A nanobody against a PD-(D/E)XK endonuclease-like protein

A tryptophan flanked by two glutamates is the most distinctive residue of this site on the target, a PD-(D/E)XK endonuclease-like domain-containing protein. The binder is a nanobody (VHH). All structures and outcomes described here are model predictions, untested by experiment.

Target sequence: MNLDALRNRDWRKRGRVFEHRDPPLEFEELECDDSGEYRQYTIPDGSRLYSMTSMLGMTSDHTWLDEWRERLGAEAADAETSRCAERGEGVHFSCEHYLNNEPMEKVLEASGNYQWLFKQLKGVLDKRVGVVWVQEIPLYSKSMRVAGRVDLIATWLNENGEWELCVIDFKTSNHVKQKCNIQDYQAQLCGYAKCFYDMFGIKINRLVNIIATEARLEPTIIEFTTRESVPILAQRVKAFHKLLEERA

Starting nanobody: EVQLVESGGGLVQPGGSLTLSCAASGFTVSDSVMAWYRQAPGKKRELVAYIGDNGKTIHMDSVKGRFTISRDNAKNSVYLQMNSLRAEDTAVYYCAKFDLGPRSSDPSGEYYWGQGTLVTVSS

Backbone model:
């Protein structure tokens, strides 16, 4: 019997039980419209707001992506894009189910062929997540004119052995990521913290990407403060608002 | 050092009103998330309402439209205006300061509690 198979089987049967905030935060679901080029949400006053990821897409330089597609060819690039989307969705659902204390069979089924990437995230979740506040709730900010669905807000064990409330986002990646190369992820995290503050009046100053990478067996954990991230978000929001004015 | 002193509880008839007060010392209420909780006999302590440091107020469904949390920064105080009181509102009401700073040793965060003030709604 393969030792790796035995190790994989053991971790697949062992689940941590996560404590959830009591009482839960109350929120209203938002109607989501995926039919157009950019995802939009309808918020309680009837306004429609673009998604956080749409804002980032509209304000990003896509030159690298265009060059990559030209280098691979459209068919191969489309296939790789679809593969990465399936990977991300599956691993993301595994994390959601796991944090919600669902049976490990359901948790593992969600990631399918990518369970080994979920294993990277599970190790971090087991050690660093404290109390789960919210999972997969809609957040919005009228001042930024964006909405979105945050992966996780939970208390997080920091490098000093102290707990703090944190916006946590799960990512998968082909390669190891560096902190200086993920400013879009940073802006996204900060955007959710701002939305949460606008909606609930509670500050979050810790932001975390937990990245399962295909290049290694170990996850990458990249942390930011909200304070250091505000200028990055502000630049993207300013550019986004200018684009919205041009479309009007 | 952090101290929260509630007042304003008492006996009131159904349909009546009360204003609870919470005098805070050792910190600034406008820099904190402040809340009212209540605990009825034989029940666990439950959230009633809170006010964020940005002034955002959140009221639980059981009290929406009847209770209003507010604060007075000059007096460093938090209030709970309770209108249209019902028998089920009978409880000890607690003022709370919630702290989720980076120095918490408790994964649930830190709560600072007052001693509580009794509200009895009875004819």
């Amino acid at each position: 019997m393969n030792l790796d198979a035995l190790r994989n089987r053991d971790w697949r049967k062992r689940g941590r039980v996560f404590e959830h905030r009591d009482p839960p935060l109350e929120f209203e679901e938002l109607e989501c419209d995926d039919s157009g080029e950019y995802r939009q949400y309808t918020i309680p006053d009837g306004s429609r707001l673009y998604s956080m990821t749409s804002m980032l897409g509209m304000t990003s330089d896509h030159t690298w992506l265009d060059e990559w597609r030209e280098r691979l060819g459209a068919e191969a690039a489309d296939a790789e894009t679809s593969r990465c989307a399936e990977r991300g969705e599956g691993v993301h659902f595994s994390c959601e189910h796991y944090l919600n204390n669902e049976p490990m069979e359901k948790v593992l089924e969600a990631s399918g062929n990518y369970q080994w990437l979920f294993k990277q995230l599970k190790g971090v979740l087991d050690k660093r997540v404290g109390v789960v506040w919210v999972q997969e709730i809609p957040l919005y900010s009228k001042s930024m004119r964006v909405a979105g669905r945050v992966d996780l807000i939970a208390t997080w064990l920091n490098e000093n052995g102290e707990w703090e409330l944190c916006v946590i986002d799960f990512k998968t990646s082909n390669h190891v990521k560096q902190k200086c190369n993920i400013q879009d992820y940073q802006a996204q995290l900060c955007g959710y913290a701002k939305c949460f503050y606008d909606m609930f009046g509670i500050k979050i100053n810790r932001l975390v990407n937990i990245i399962a990478t295909e290049a290694r067996l170990e996850p990458t954990i990249i942390e930011f403060t909200t304070r250091e991230s505000v200028p990055i978000l502000a630049q993207r929001v300013k550019a986004f608002h200018k684009l919205l004015e041009e479309r009007a | 050092e952090v101290q929260l002193v509630e007042s304003g509880g008492g006996l009131v008839q159904p349909g009546g009103s009360l204003t609870l007060s919470c005098a805070a010392s050792g910190f600034t209420v406008s820099d904190s998330v402040m809340a009212w909780y209540r605990q009825a006999p034989g029940k666990k302590r439950e959230l009633v309402a809170y006010i964020g440091d940005n002034g955002k107020t959140i009221h639980m469904d059981s009290v929406k439209g009847r209770f209003t949390i507010s604060r007075d920064n000059a007096k460093n105080s938090v209030y709970l205006q309770m209108n249209s009181l019902r028998a089920e509102d009978t409880a000890v009401y607690y003022c709370a300061k919630f702290d989720l700073g980076p120095r918490s040793s408790d994964p649930s965060g830190e709560y600072y509690w007052g001693q509580g003030t009794l509200v009895t709604v009875s004819s």

Residues are numbered sequentially along each chain, not by an antibody scheme. That tryptophan is the target's Trp163, which lies in a strand, as do Trp133, Thr155 and Leu165. The binder's CDR3 loop covers these residues, while CDR2 meets the target's helix at Tyr197 to Phe200 and the loop beyond it. Each candidate is made from the current lead and compared with it, beginning with the starting nanobody.

Candidate 1. Were the binder to take on tryptophan in place of Asp53 in CDR2, the predicted result would be a large loss of binding. The aspartate hydrogen-bonds to the target's Tyr197 and forms a salt bridge with Lys203. With tryptophan, no reliable complex emerges, perhaps because a bulky, neutral ring cannot replace that charge pairing. Asp53 stays.

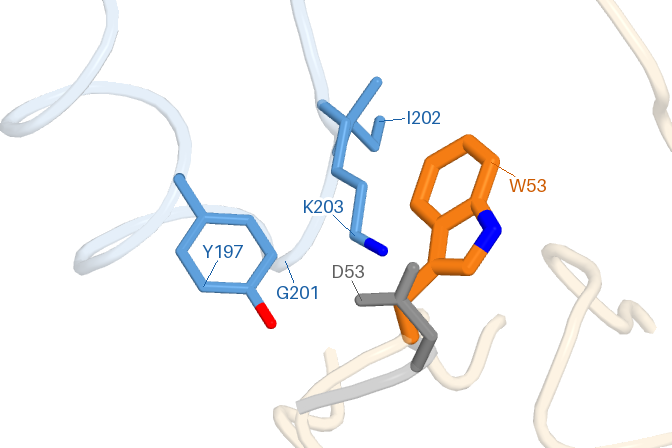
Tryptophan (orange) in place of Asp53 (gray), with the target's Tyr197, Gly201, Ile202 and Lys203 (blue). Here and below, any dashes link polar atoms that lie close in one sampled model; the description keeps to bonds found in a majority of the models.

Candidate 2. The short version for valine in place of Asp106 in CDR3: likely no change in binding. Either side chain only grazes the target's Trp163, so its chemistry seems to matter little. The current lead stands.

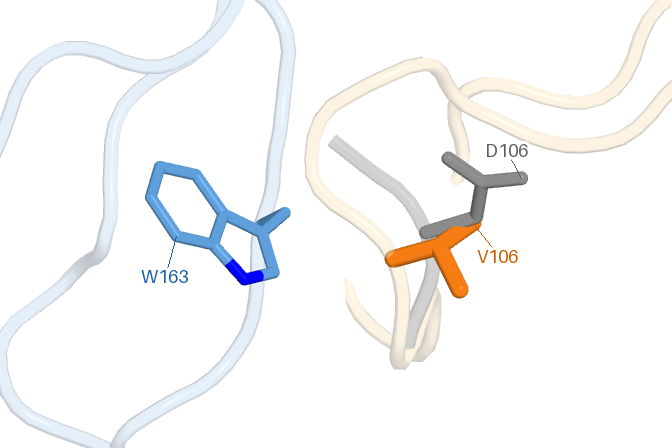
Valine in place of Asp106, with the target's Trp163.

Candidate 3. Note on tryptophan in place of Phe98 in CDR3: predicted binding goes up. Phenylalanine rests against the target's Trp133, and the larger indole keeps that contact while reaching Arg21. The broader aromatic surface may outweigh the packing lost between the binder's Tyr50 and the target's Phe200. Trp98 is carried forward.

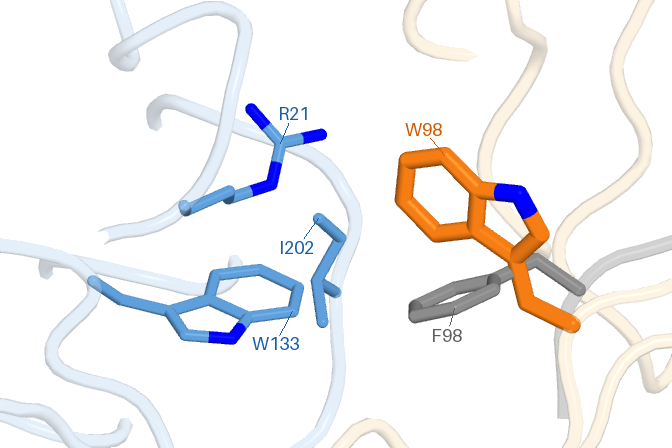
Tryptophan in place of Phe98, with the target's Arg21, Trp133 and Ile202.

Candidate 4. Were CDR2 to carry asparagine in place of Tyr50, binding would be expected to fall steeply. Tyrosine lies against the target's Ile202 and hydrogen-bonds to the backbone of Phe200. Asparagine is probably too short to do both, and the variant cannot be placed on the target with confidence. Tyr50 remains.

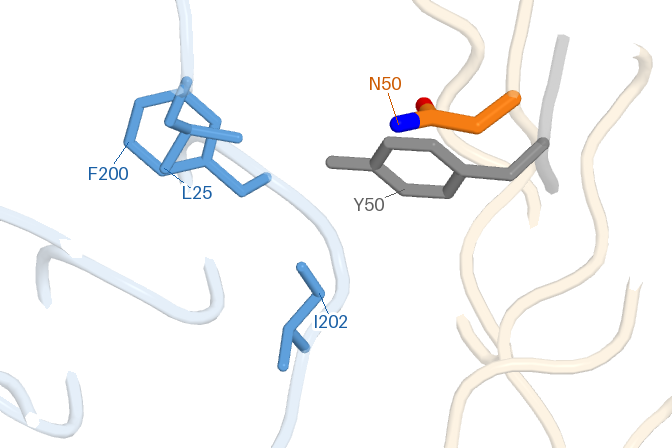
Asparagine in place of Tyr50, with the target's Leu25, Phe200 and Ile202.

Candidate 5. In short, leucine in place of Ser104 in CDR3 is predicted to improve binding. Both residues pair backbone to backbone with the target's Trp163 and pack against it. A larger nonpolar side chain plausibly suits the indole better, and the binder's Pro107 also gains contact with the target's Gly130. Leu104 joins Trp98 in the current lead.

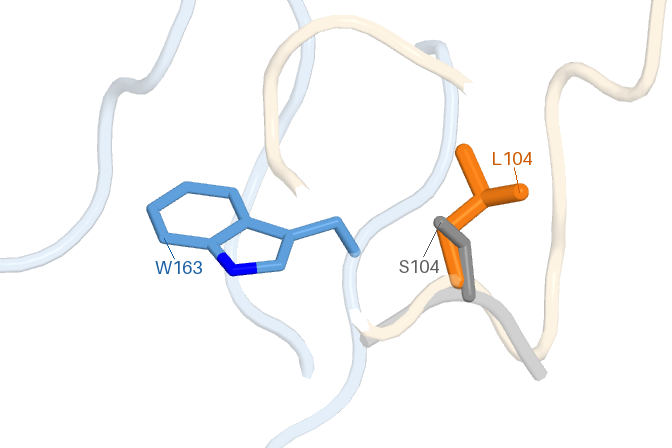
Leucine in place of Ser104, with the target's Trp163.

Candidate 6. Note on valine in place of Pro102 together with glycine in place of Arg103, both in CDR3: modelled binding goes down. Valine retains proline's contact with the target's Glu164 but loses its backbone hydrogen bond to Asn158. Arginine leans on the target's Glu162, whereas glycine only brushes Glu162 and Trp163. Elsewhere, the binder's Trp98 reaches the target's Ile202, but the binder's Leu100 loses its backbone bond to the target's Leu165. A looser loop may be responsible, although the two substitutions cannot be judged separately. Neither is kept.

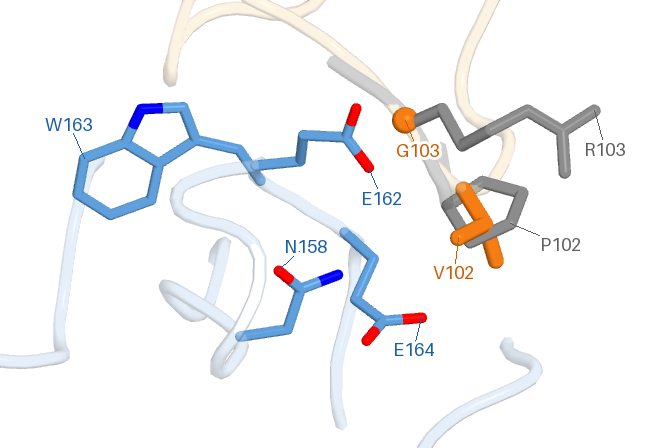
Valine and glycine in place of Pro102 and Arg103, with the target's Asn158, Glu162, Trp163 and Glu164.

Candidate 7. Were asparagine to stand in place of Gly52 in CDR2, the computed result would be far weaker binding. Glycine makes only glancing contact with the target's Gly201, yet the variant finds no dependable binding position. There may be no room for a side chain so near the target's backbone. Gly52 is retained.

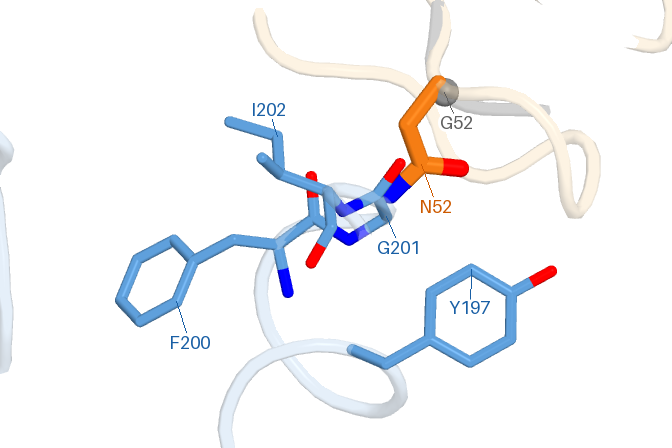
Asparagine in place of Gly52, laid onto the earlier design's pose, with the target's Tyr197, Phe200, Gly201 and Ile202.

Candidate 8. The short version for isoleucine in place of Pro107 in CDR3: much worse predicted binding. Proline nestles against the target's Gly130 and Trp163, and its backbone hydrogen-bonds to Thr155. Isoleucine yields no trustworthy complex, which suggests that the compact ring or its restraint on the loop matters. The current lead is unchanged.

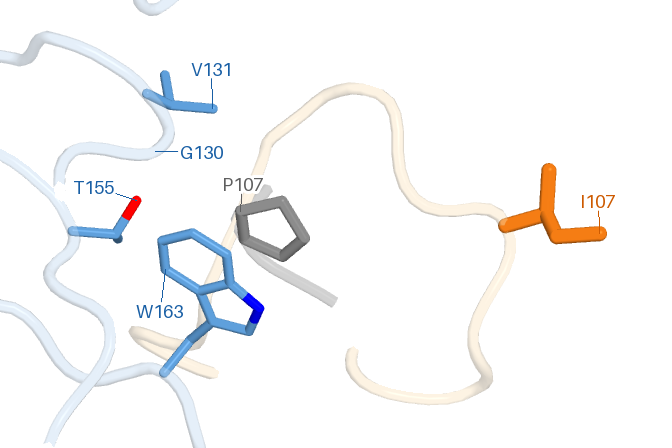
Isoleucine in place of Pro107, laid onto the earlier design's pose, with the target's Gly130, Val131, Thr155 and Trp163.

Candidate 9. Note on glutamate in place of Asp53 in CDR2 together with methionine in place of Leu104 in CDR3: predicted binding rises. Glutamate preserves the salt bridge and packing with the target's Lys203, giving up the contacts with Tyr197 and gaining a backbone hydrogen bond with Gly201. Methionine keeps leucine's interactions with the target's Trp163, and its longer, flexible chain also reaches Thr155 and Glu164. Either substitution or both could account for the gain, and both are carried forward.

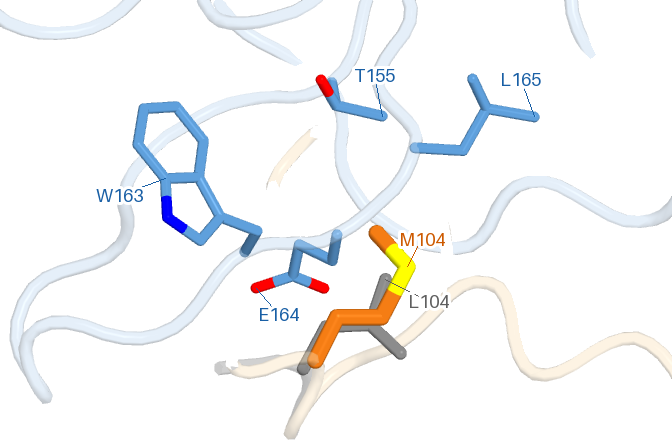
Methionine in place of Leu104, with the target's Thr155, Trp163, Glu164 and Leu165.

Candidate 10. Were the binder to take on leucine in place of Pro107, a large loss of binding would be expected. Leucine lies against the target's Val131, Thr155 and Trp163 but leaves Gly130, and its backbone hydrogen bond moves from Thr155 to Trp133. Although the binder's Trp98 regains contact with the target's Arg21, Leu100 no longer packs against the target's Leu165, and Pro102 loses its bond to the target's Asn158. As with isoleucine, hydrophobicity seems no substitute for proline's shape. Pro107 stays.

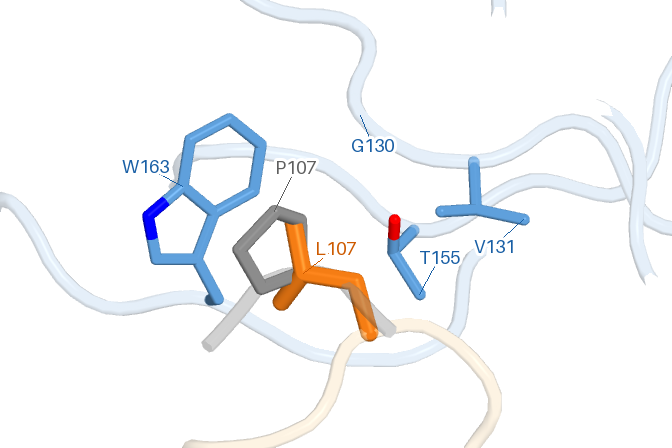
Leucine in place of Pro107, with the target's Gly130, Val131, Thr155 and Trp163.

Candidate 11. In brief, glycine in place of Met104 is predicted to weaken binding. The backbone bond with the target's Trp163 survives, but the packing against Thr155, Trp163 and Glu164 disappears. The binder's Pro102 and Pro107 also lose their respective contacts with the target's Asn158 and Gly130. The side chain thus appears to help seat the surrounding loop, and Met104 is kept.

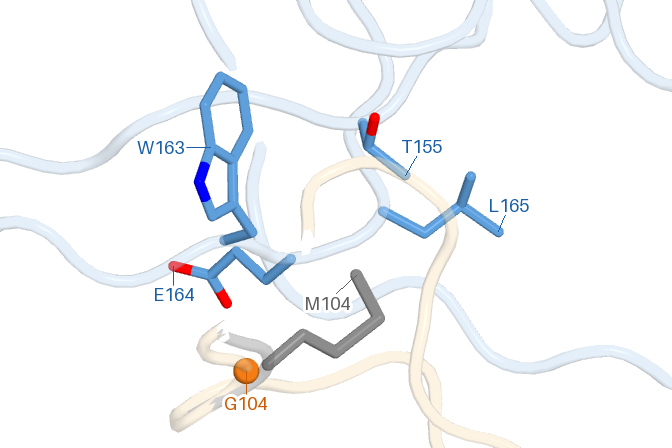
Glycine in place of Met104, with the target's Thr155, Trp163, Glu164 and Leu165.

Candidate 12. Note on isoleucine in place of Leu100 in CDR3: computed binding drops sharply. Leucine touches the target's Trp133 and Leu165 and pairs with the latter's backbone. Isoleucine keeps only the Trp133 contact. The binder's Met104 also parts from the target's Thr155, though Trp98 picks up the target's Arg21. Branching next to the backbone probably disturbs the pairing, even in a residue of equal size. Leu100 remains.

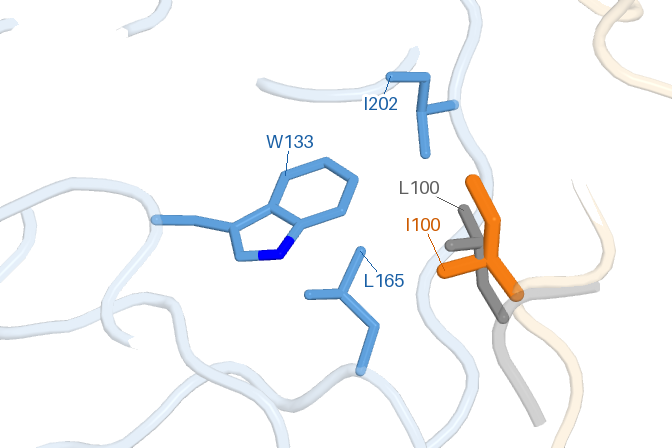
Isoleucine in place of Leu100, with the target's Trp133, Leu165 and Ile202.

Candidate 13. Were the binder to carry glutamine in place of Met104, the predicted result would be weaker binding. Where methionine is well seated, glutamine only skims the target's Gly161, Glu162 and Trp163. The loop appears to slip: the binder's Arg103 takes over the backbone bond with Trp163, Leu100 leaves the target's Leu165, and Pro102 trades its bond to the target's Asn158 for contact with Glu162. Glutamine is about as long as methionine, so its polarity is the likelier cause. The current lead stands.

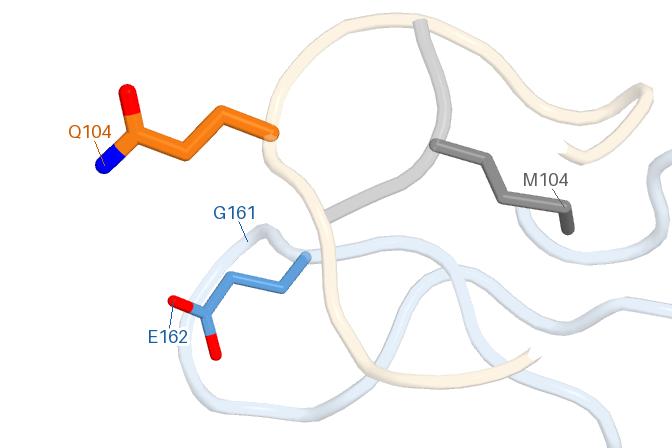
Glutamine in place of Met104, with the earlier binder laid onto the new pose beside the target's Gly161 and Glu162.

Candidate 14. The short version for lysine in place of Ser108 in CDR3: binding likely stays about the same. Serine scarcely reaches the target's Glu19 and Val131, while lysine lies against both and forms a salt bridge with Glu19. These added contacts do not explain the neutral result, and Ser108 is retained.

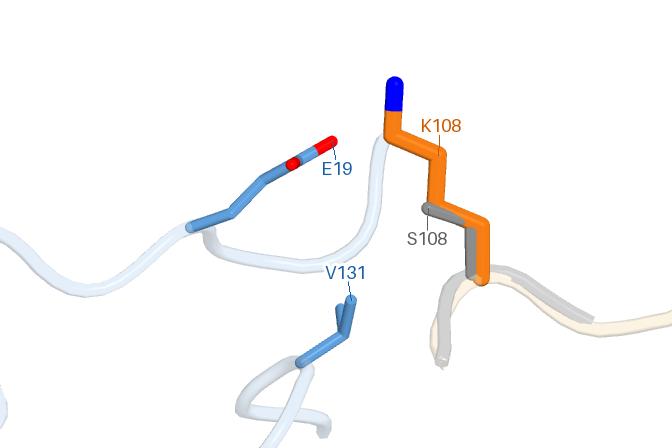
Lysine in place of Ser108, with the target's Glu19 and Val131.

Candidate 15. Note on histidine in place of Asn54 in CDR2: modelled binding goes far down. Both residues rest on the target's Tyr197 and hydrogen-bond to its backbone, but histidine lacks the bond from its own backbone to Tyr197. The binder's Lys56 gains contact with the target's Gly201. The larger ring may displace the loop, though these modest changes only partly explain so large a loss. Asn54 stays.

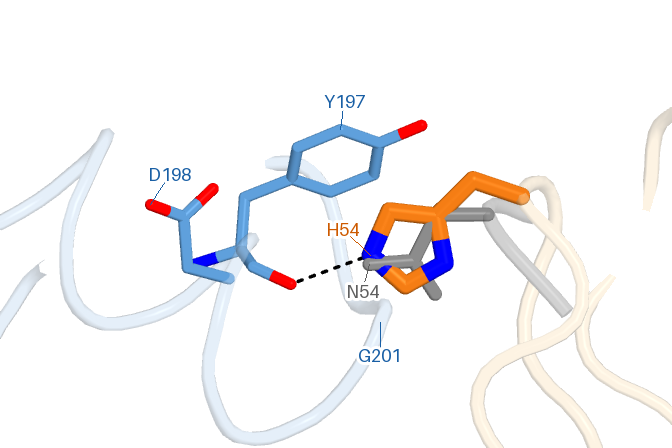
Histidine in place of Asn54, with the target's Tyr197, Asp198 and Gly201.

The best of the series is candidate 9, which differs from the start at Glu53, Trp98 and Met104. It is predicted to bind far better than the starting nanobody, and its interface is modelled with confidence.

Final nanobody: EVQLVESGGGLVQPGGSLTLSCAASGFTVSDSVMAWYRQAPGKKRELVAYIGENGKTIHMDSVKGRFTISRDNAKNSVYLQMNSLRAEDTAVYYCAKWDLGPRMSDPSGEYYWGQGTLVTVSS

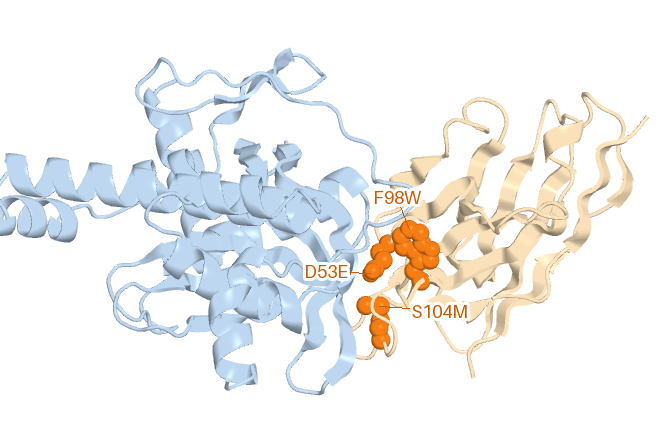
The whole final complex, with the target pale blue, the binder pale orange and the side chains that differ from the start as orange spheres.

The predictions favor a binder whose CDR3 pairs with the backbone of the target's Trp163 and Leu165 and covers the nearby surface with nonpolar side chains. On the binder, this means tryptophan at 98 and leucine at 100 against the target's Trp133, and a sizeable hydrophobic residue such as methionine at 104 and proline at 107 against its Trp163. In CDR2, they favor tyrosine at 50, glycine at 52, an acidic residue at 53 facing the target's Lys203, and asparagine at 54 beside its Tyr197. Binder positions 106 and 108 appear indifferent to the substitutions tried.

The predictions argue against bulky rings at binder positions 53 and 54, a short side chain at 50, added bulk at 52, glycine or glutamine at 104, and exchanging Pro102 and Arg103 together for valine and glycine. At 100 and 107, even the hydrophobic replacements tried fare badly, so this target appears to want the right shape as well as the right polarity.